# Nanobody substitutions at a helical patch of holo-[acyl-carrier-protein] synthase

The target was a bacterial holo-[acyl-carrier-protein] synthase, the enzyme that attaches the phosphopantetheine arm to acyl carrier protein. Its site was a patch of helices and connecting loops near the N-terminus, mixing charged and nonpolar side chains. The binder was a 116-residue nanobody. Nothing here was measured: every structure was a model, and every verdict on binding came from a computed score for the interface.

Target sequence: MRVGCDIIAISRIEKIHSRHGKNFLDKFLNPKEQILIKNPATLAGLWAAKEAASKALGVGICELCSFFDIEISKDEKNAPKLKYSQKITKDFNITQTSLSISHDNGFAIAIVAVV

Starting nanobody: QVQLQESGGGLVQAGGSLRLSCVASGRSFILYNAVWFRQAPGKERKFVAAITDRRIEYAESVKGRFTISRDNAKNTVHLQMNSLKPEDTAVYYCHSVDHKTLKSYWGKGTQVTVSS

Co-folded model of the target and the binder:
Amino acid sequence: MRVGCDIIAISRIEKIHSRHGKNFLDKFLNPKEQILIKNPATLAGLWAAKEAASKALGVGICELCSFFDIEISKDEKNAPKLKYSQKITKDFNITQTSLSISHDNGFAIAIVAVV
Amino acid sequence: QVQLQESGGGLVQAGGSLRLSCVASGRSFILYNAVWFRQAPGKERKFVAAITDRRIEYAESVKGRFTISRDNAKNTVHLQMNSLKPEDTAVYYCHSVDHKTLKSYWGKGTQVTVSS
């Protein structure tokens, strides 16, 4: 089992977003993922989730694992779900993923578990 | 103040075509991104297609039959639906996130009914 975690200040995400606008969203979210955004806190949560997912692989966001190798969605109970690209899934022998996102007191945290 | 309005739904025979439109109103709101969802009676809302300036995505069930496009001059997103099947019957909703405010907006939906 592999685990990745990331925590980020929502205000830092707000600053990046205010400076770069839509280019920031396009940098790390595909169109389907952008609809998950409801406010700066959910945007920070999506960022943290992708960082945590890449850390769970032991690599971080890089040539081996880009933001677009990681897809976040919601299930029928509105719980966040995470999927890696086929290439990553094969290369790391991934059979299961789990994602949890939380916000409190101006921070977003995400935890990703991979089997 | 921001409103999304879907149009173009109706009744059509299987194999037919419909073109849905989603128009955004509001002085500062640019329909930069848009997602089409559909919801059949008693079912959960399901993803159909999405567009931004840089990327387009489709649900597997509609690839090759549906085409999403954007008309920036009219602040409108379209969903061209060809080769319609009875299982495409649903209320179709347009959804968008304002890239400046990060607020999300839903339209009221437009009914599409495909008869066999």

Residues are numbered sequentially along each chain, not by an antibody scheme. In the starting model, CDR1 lay against the target's Lys22, Asp26, Gln34 and Ile35, CDR2 covered the area around its Pro31, and CDR3 reached its His17 and the stretch from Ile37 to Leu43. Each trial altered the parent, meaning the best nanobody up to that point, and was judged against it.

## The surface from Pro31 to Pro40

Trial 1 made two CDR3 substitutions, Val97Trp + Leu102Val. Val97 had rested on the target's Ile35 and Ile37, and Leu102 on its His17, Leu25, Ile37, Asn39, Pro40 and Leu43. The pair was predicted to diminish binding greatly, and no reliable pose emerged. Tryptophan may have been too bulky, or valine too short to fill the space leucine left, but the effects could not be separated.

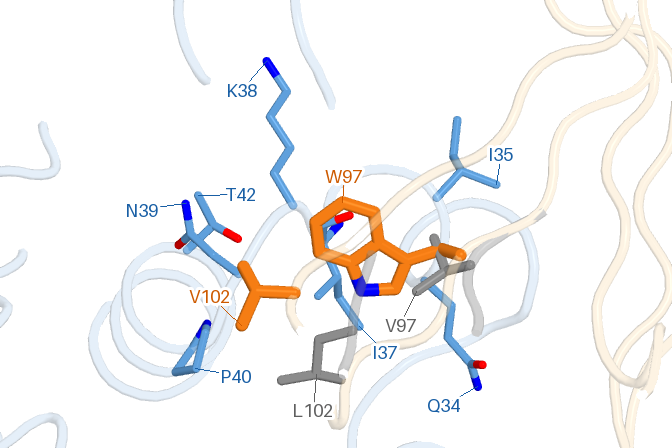
Val97Trp + Leu102Val overlaid on the parent's pose near the target's Ile35, Ile37, Asn39 and Pro40, with old side chains in gray, new ones in orange and target residues in blue. Here and below, any dashes link polar atoms that lie close in one sampled model; some don't hold up in repeat predictions, and the text doesn't count them.

Trial 2 tested Asn33Leu in CDR1, where asparagine had formed a hydrogen bond with the target's Gln34. The variant was far superior by the score and became the parent. Leucine packed against the target's Pro31 and Gln34, while a few contacts elsewhere lapsed, including an approach between like charges, the nanobody's Glu44 and the target's Glu76. Covering the proline ring with a nonpolar side chain was probably worth more than the hydrogen bond, for which water could compete.

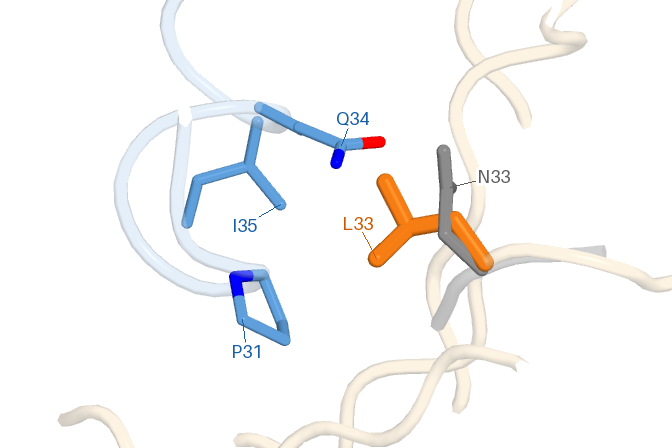
Asn33Leu beside the target's Pro31, Gln34 and Ile35.

Trial 3 combined Arg55Phe + Val97Tyr. In the parent, Arg55 of CDR2 lay against the target's Asn30, Pro31 and Phe68, and Val97 touched its Ile35. The change was computed to be strongly unfavorable, and the complex could not be modelled with confidence. Either ring might have fitted poorly, although this was a second instance of a large aromatic replacing the compact Val97.

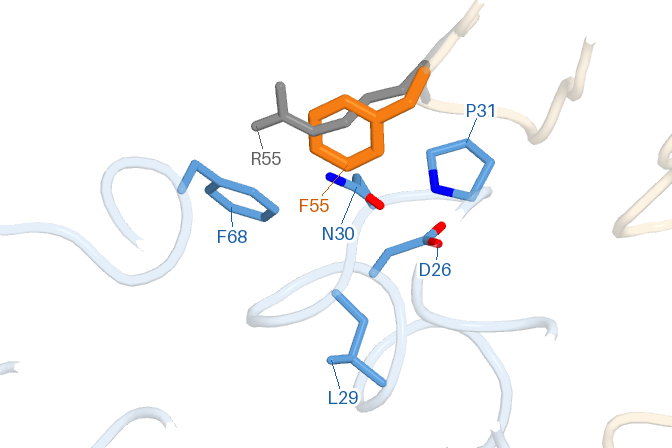
Arg55Phe near the target's Asn30, Pro31 and Phe68.

In trial 4, Arg55Gly + Val97Phe altered the same two residues, with the same contacts at stake. This variant was far inferior by the score and also lacked a dependable pose. All three aromatics tried at position 97 had now accompanied a large decline, suggesting little room beside the target's Ile35, though none had been tested alone.

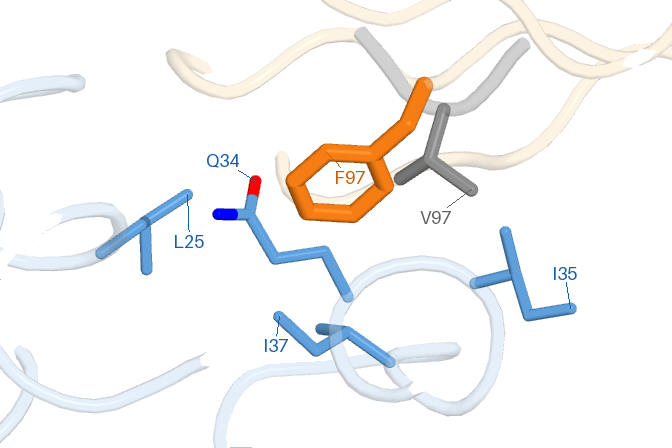
Val97Phe near the target's Leu25, Gln34, Ile35 and Ile37.

Trial 5 introduced Leu102Phe, at a residue then touching the target's His17, Ile37, Asn39 and Pro40. It was predicted to boost binding and was carried forward. Phenylalanine met the same target residues, so the list of contacts did not explain the gain. Its broader, flatter side chain plausibly covered this partly nonpolar surface more completely.

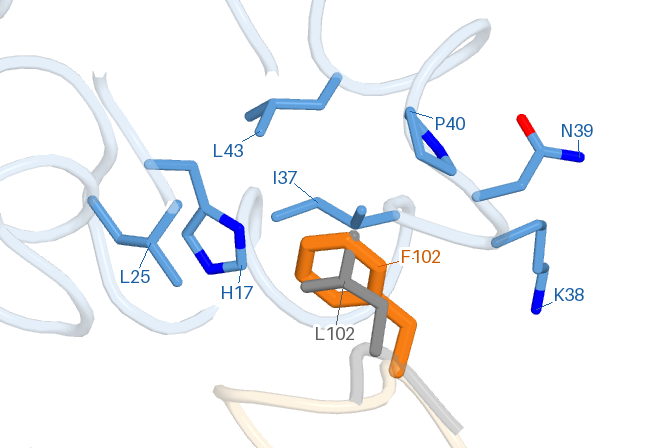
Leu102Phe among the target's His17, Leu25, Ile37, Asn39, Pro40 and Leu43.

## CDR1 and CDR2 along Lys22 to Ile35

Trial 6 paired Tyr32Asn + Glu57Arg. The nanobody's Tyr32 had packed on the target's Lys22 and Asp26 and hydrogen-bonded to Asp26. Glu57 had lain along the target's Asn30, Pro31 and Lys32, with a hydrogen bond to the Lys32 backbone. Predicted binding diminished sharply, and no trustworthy pose remained. Asparagine was probably too short to replace the tyrosine, and arginine would have brought positive charge near a target lysine. Either or both could have been responsible.

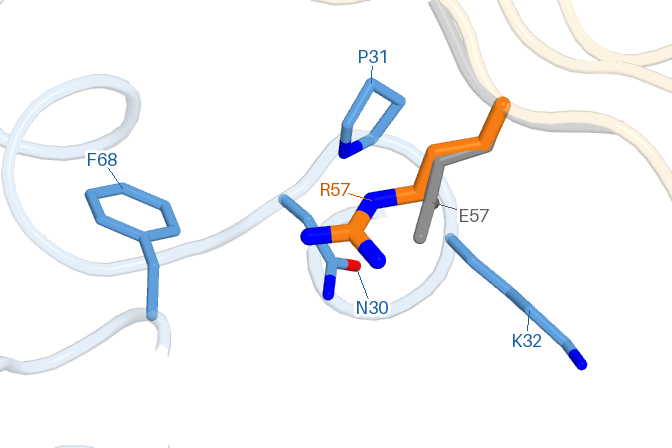
Glu57Arg overlaid on the parent's pose, near the target's Asn30, Pro31 and Lys32.

Trial 7 was Ile56Val, at a CDR2 residue that only grazed the target's Pro31. The score was essentially unchanged, and the parent was retained. Valine made no consistent contact with the target, so the methyl group removed had apparently contributed little.

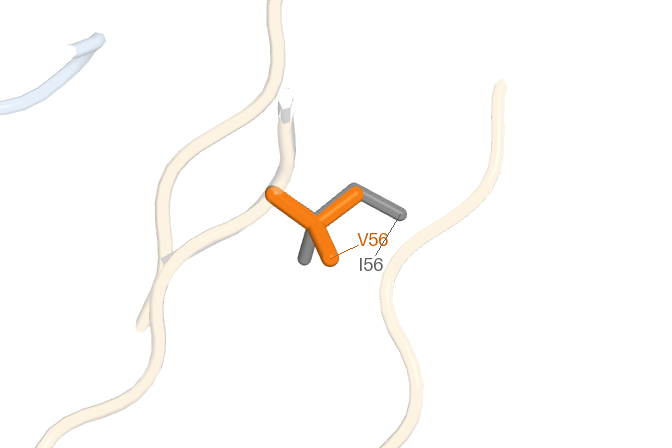
Ile56Val, with no target residue close enough to be drawn.

Trial 8 replaced the same marginal residue with a polar one, Ile56Thr. This was computed to be neutral and was not adopted. Threonine brushed the target's Pro31 much as isoleucine had. Position 56 seemed too peripheral for modest changes in size or polarity to matter.

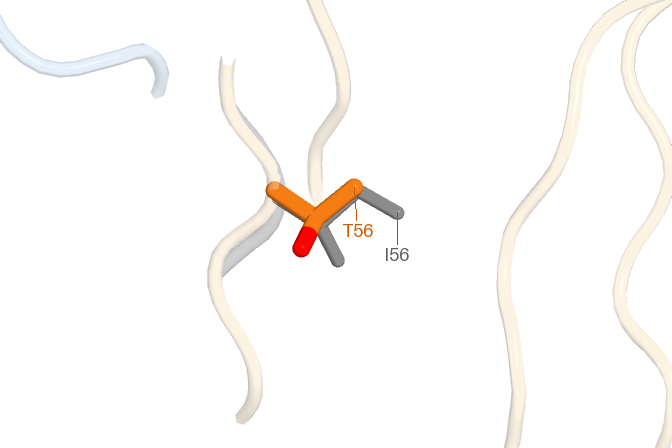
Ile56Thr, with no target residue near enough to appear.

Trial 9 made the single substitution Tyr32Leu, removing the side chain that lay on the target's Lys22 and hydrogen-bonded to its Asp26. The result was inferior by the score. Leucine kept the Lys22 contact but lost Asp26 entirely, and a new contact between the nanobody's Phe102 and the target's Lys38 did not make up the difference. Tyrosine probably suited this spot because it offered both a ring for the lysine's hydrocarbon chain and a hydroxyl able to reach the aspartate.

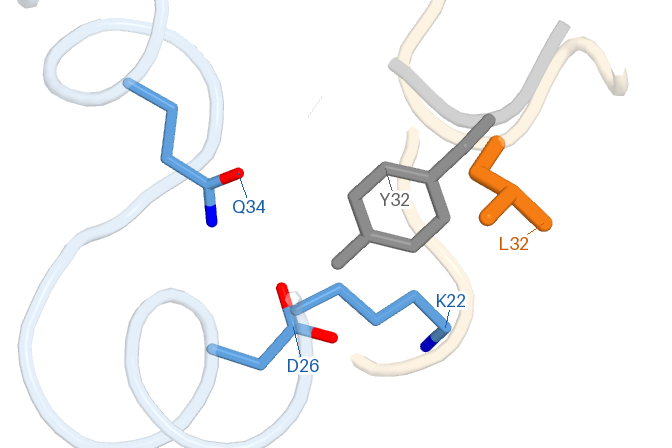
Tyr32Leu beside the target's Lys22, Asp26 and Gln34.

In trial 10, Val35Arg replaced a small nanobody side chain that packed on the target's Ile35. It was computed to be highly unfavorable. Arginine still touched Ile35, but the nanobody's Phe37, Phe47 and Ala50 lost their contacts with the target's Ile35, Lys32 and Pro31, respectively. New packing appeared farther away, from Asp53 to the target's Lys22 and from Phe102 to its Lys38. The long, charged side chain seemed to have wedged apart a closely fitted, largely nonpolar region.

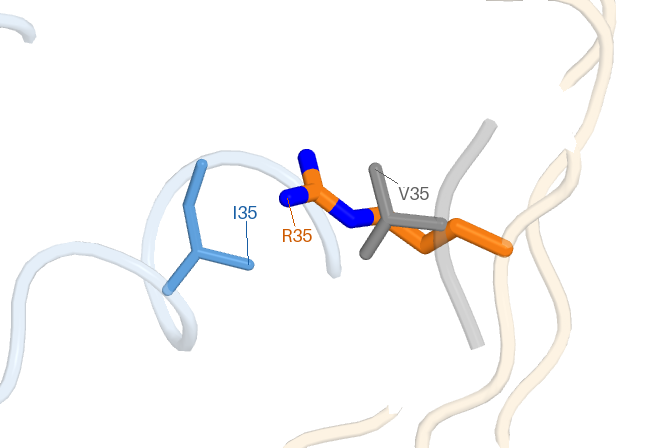
Val35Arg against the target's Ile35.

## The Pro31 region and the CDR3 edge

Trial 11 joined Glu57Asp + His99Tyr. Glu57 had contacted the target from Asn30 to Lys32, while His99 of CDR3 had packed on the target's Lys22 and used its own backbone to hydrogen-bond with His17. The pair was predicted to boost binding and became the new parent.

Asp57 no longer touched Asn30 but kept Pro31, Lys32 and the hydrogen bond to the Lys32 backbone. Tyr99 preserved the histidine's contacts and added the target's Gly21, while the nanobody's Arg54 stopped packing on Asp26. A shorter acid may have held its hydrogen bond with less flexibility, or the larger ring may have covered more surface. Neither could be credited alone.

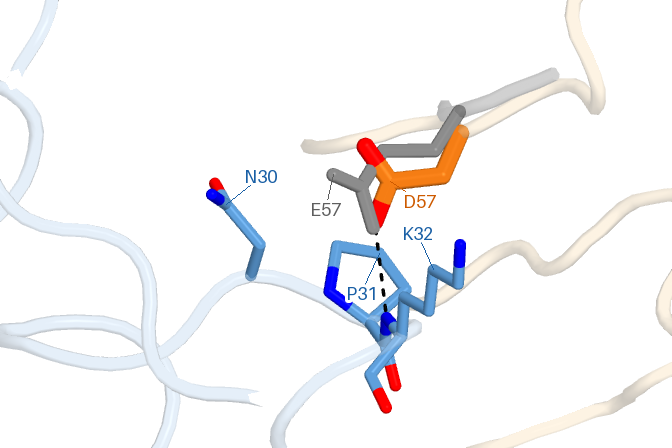
Glu57Asp beside the target's Asn30, Pro31 and Lys32.

Trial 12 tried Leu33Trp + Tyr99Asp. Leu33 by then touched the target's Pro31, Gln34 and Ile35, and Tyr99 lay on its Gly21 and Lys22, with the backbone hydrogen bond to His17. By the score the variant was much inferior, and its placement on the target was uncertain. Tryptophan may have overfilled the space that leucine occupied. Aspartate offered a charge complementary to Lys22, but gave up the ring that had packed there.

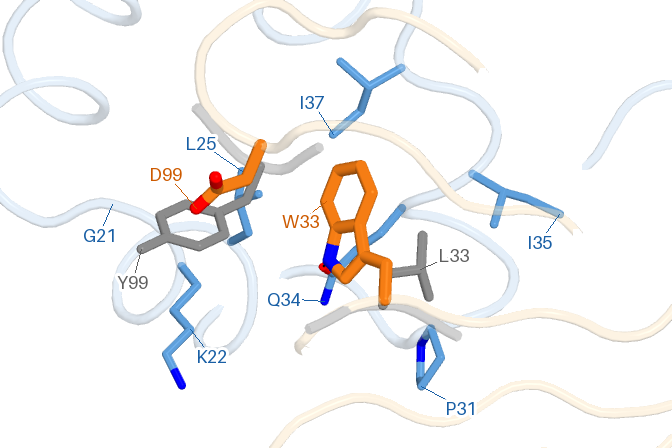
Leu33Trp + Tyr99Asp near the target's Gly21, Lys22, Pro31, Gln34 and Ile35.

Trial 13 examined Asp57Trp alone. The aspartate had packed on the target's Pro31 and Lys32 and accepted a hydrogen bond from the Lys32 backbone. The substitution was predicted to diminish binding. Tryptophan touched both residues and Asn30 as well, but the hydrogen bond was gone. An acceptor, ideally a negatively charged one near the lysine, appeared to matter more here than added surface, consistent with both glutamate and aspartate serving well.

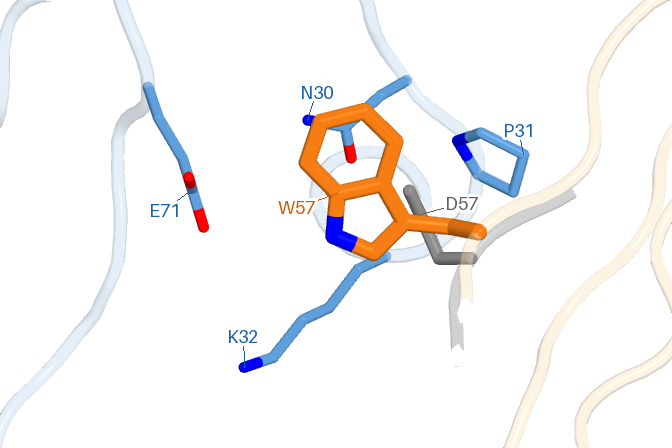
Asp57Trp near the target's Asn30, Pro31, Lys32 and Glu71.

Trial 14 made Thr52Ser in CDR2, where threonine hydrogen-bonded to the target's Asp26 and packed on its Pro31. The score barely moved, so the parent stood. Serine kept the hydrogen bond and lost the proline contact. The backbones of the nanobody's Asp53 and Arg54 gained hydrogen bonds to Asp26, and its Tyr32 gained packing on the target's Gln34. These small adjustments may have offset the missing methyl group.

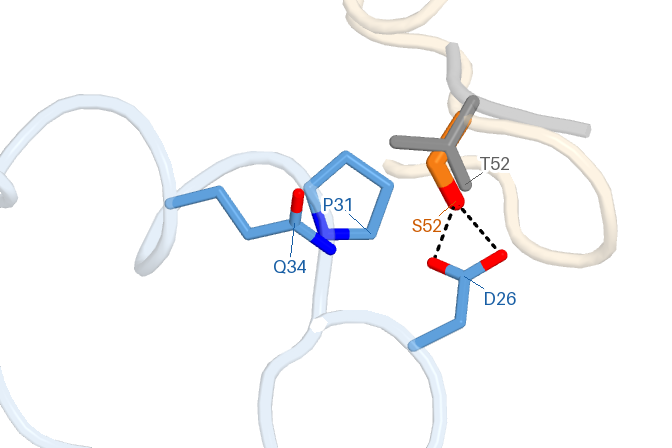
Thr52Ser near the target's Asp26, Pro31 and Gln34.

Trial 15 combined Leu33Tyr + Phe102Thr. Leu33 had covered the target's Pro31, Gln34 and Ile35, and Phe102 its His17, Ile37, Asn39 and Pro40. The combination was computed to be very unfavorable and yielded no credible pose. It echoed trial 12 in putting an aromatic at position 33, and trial 1 in putting a small branched residue at 102. Crowding at the first and lost packing at the second were both plausible, but neither was isolated.

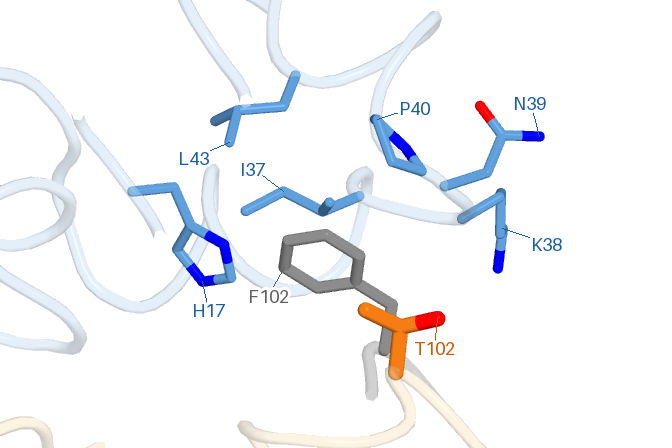
Phe102Thr overlaid on the parent's pose, near the target's His17, Ile37, Asn39, Pro40 and Leu43.

Trial 16 tested Arg55Gly + Ser104His. Arg55 had packed on the target's Pro31 and Phe68, whereas Ser104 of CDR3 had no persistent target contact. The variant was superior by the score and replaced the parent. Gly55 scarcely reached Pro31, but His104 hydrogen-bonded to the backbone of the target's Ile37 and packed on its Lys38.

Elsewhere, the nanobody's Arg54, Asp57 and Phe102 regained packing on the target's Asp26, Asn30 and Leu25, respectively. Thr52 lost its hydrogen bond to Asp26, Asp53 its salt bridge to Lys22, and Tyr99 its contact with Gly21. The new histidine contacts were a plausible source of the gain, although glycine might also have relaxed CDR2. Because Arg55Gly was tolerated here, Val97Phe became the likelier cause of the decline in trial 4, allowing for the different parent.

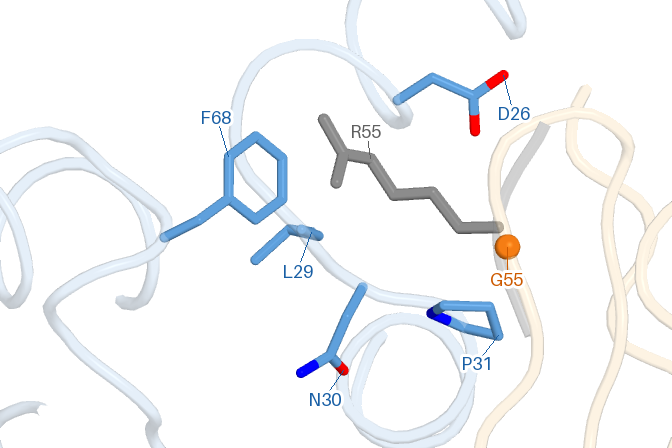
Arg55Gly near the target's Asp26, Asn30, Pro31 and Phe68.

## The resulting complex

The best design overall came from trial 16 and carried Asn33Leu + Arg55Gly + Glu57Asp + His99Tyr + Leu102Phe + Ser104His. It was far superior to the starting nanobody by the score, and its interface was modelled with confidence.

Final nanobody: QVQLQESGGGLVQAGGSLRLSCVASGRSFILYLAVWFRQAPGKERKFVAAITDRGIDYAESVKGRFTISRDNAKNTVHLQMNSLKPEDTAVYYCHSVDYKTFKHYWGKGTQVTVSS

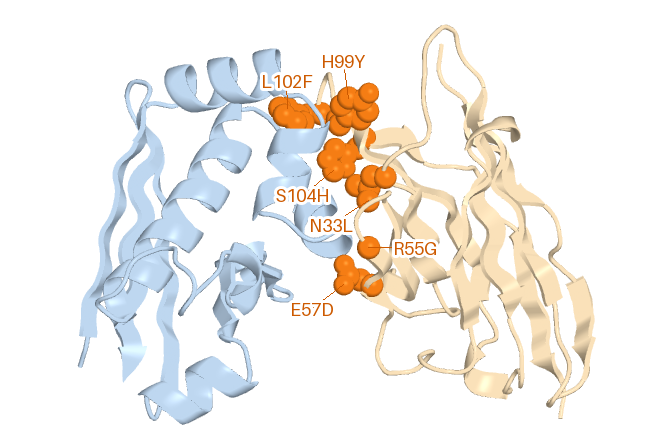
The whole final complex, with the target in pale blue, the nanobody in pale orange and the side chains that differ from the start as orange spheres.

## What the target wants from a binder

The predictions favored a close, nonpolar fit over the target's Pro31 and Ile35, supplied by the nanobody's Leu33, Val35, Phe37, Phe47 and Ala50. Leucine at 33 gave the largest gain. Arginine at 35 was strongly disfavored, and aromatics at 33 or 97 looked risky, though they were only tested alongside other substitutions. Position 102 had room for a ring: phenylalanine outperformed leucine against the surface formed by the target's His17, Ile37, Asn39 and Pro40, while valine and threonine appeared only in pairs that fared badly.

Around this center, the predictions favored specific polar partners. These were tyrosine at 32 for the target's Lys22 and Asp26, and an acid at 57 for its Lys32 backbone. Replacing either with a hydrophobic residue that dropped the hydrogen bond weakened predicted binding. Tyr99 beside the target's Lys22 and His104 beside its Ile37 and Lys38 were worth keeping, although each arrived as half of a pair. Positions 52 and 56 tolerated small changes without benefit, and the arginine at 55 appeared dispensable.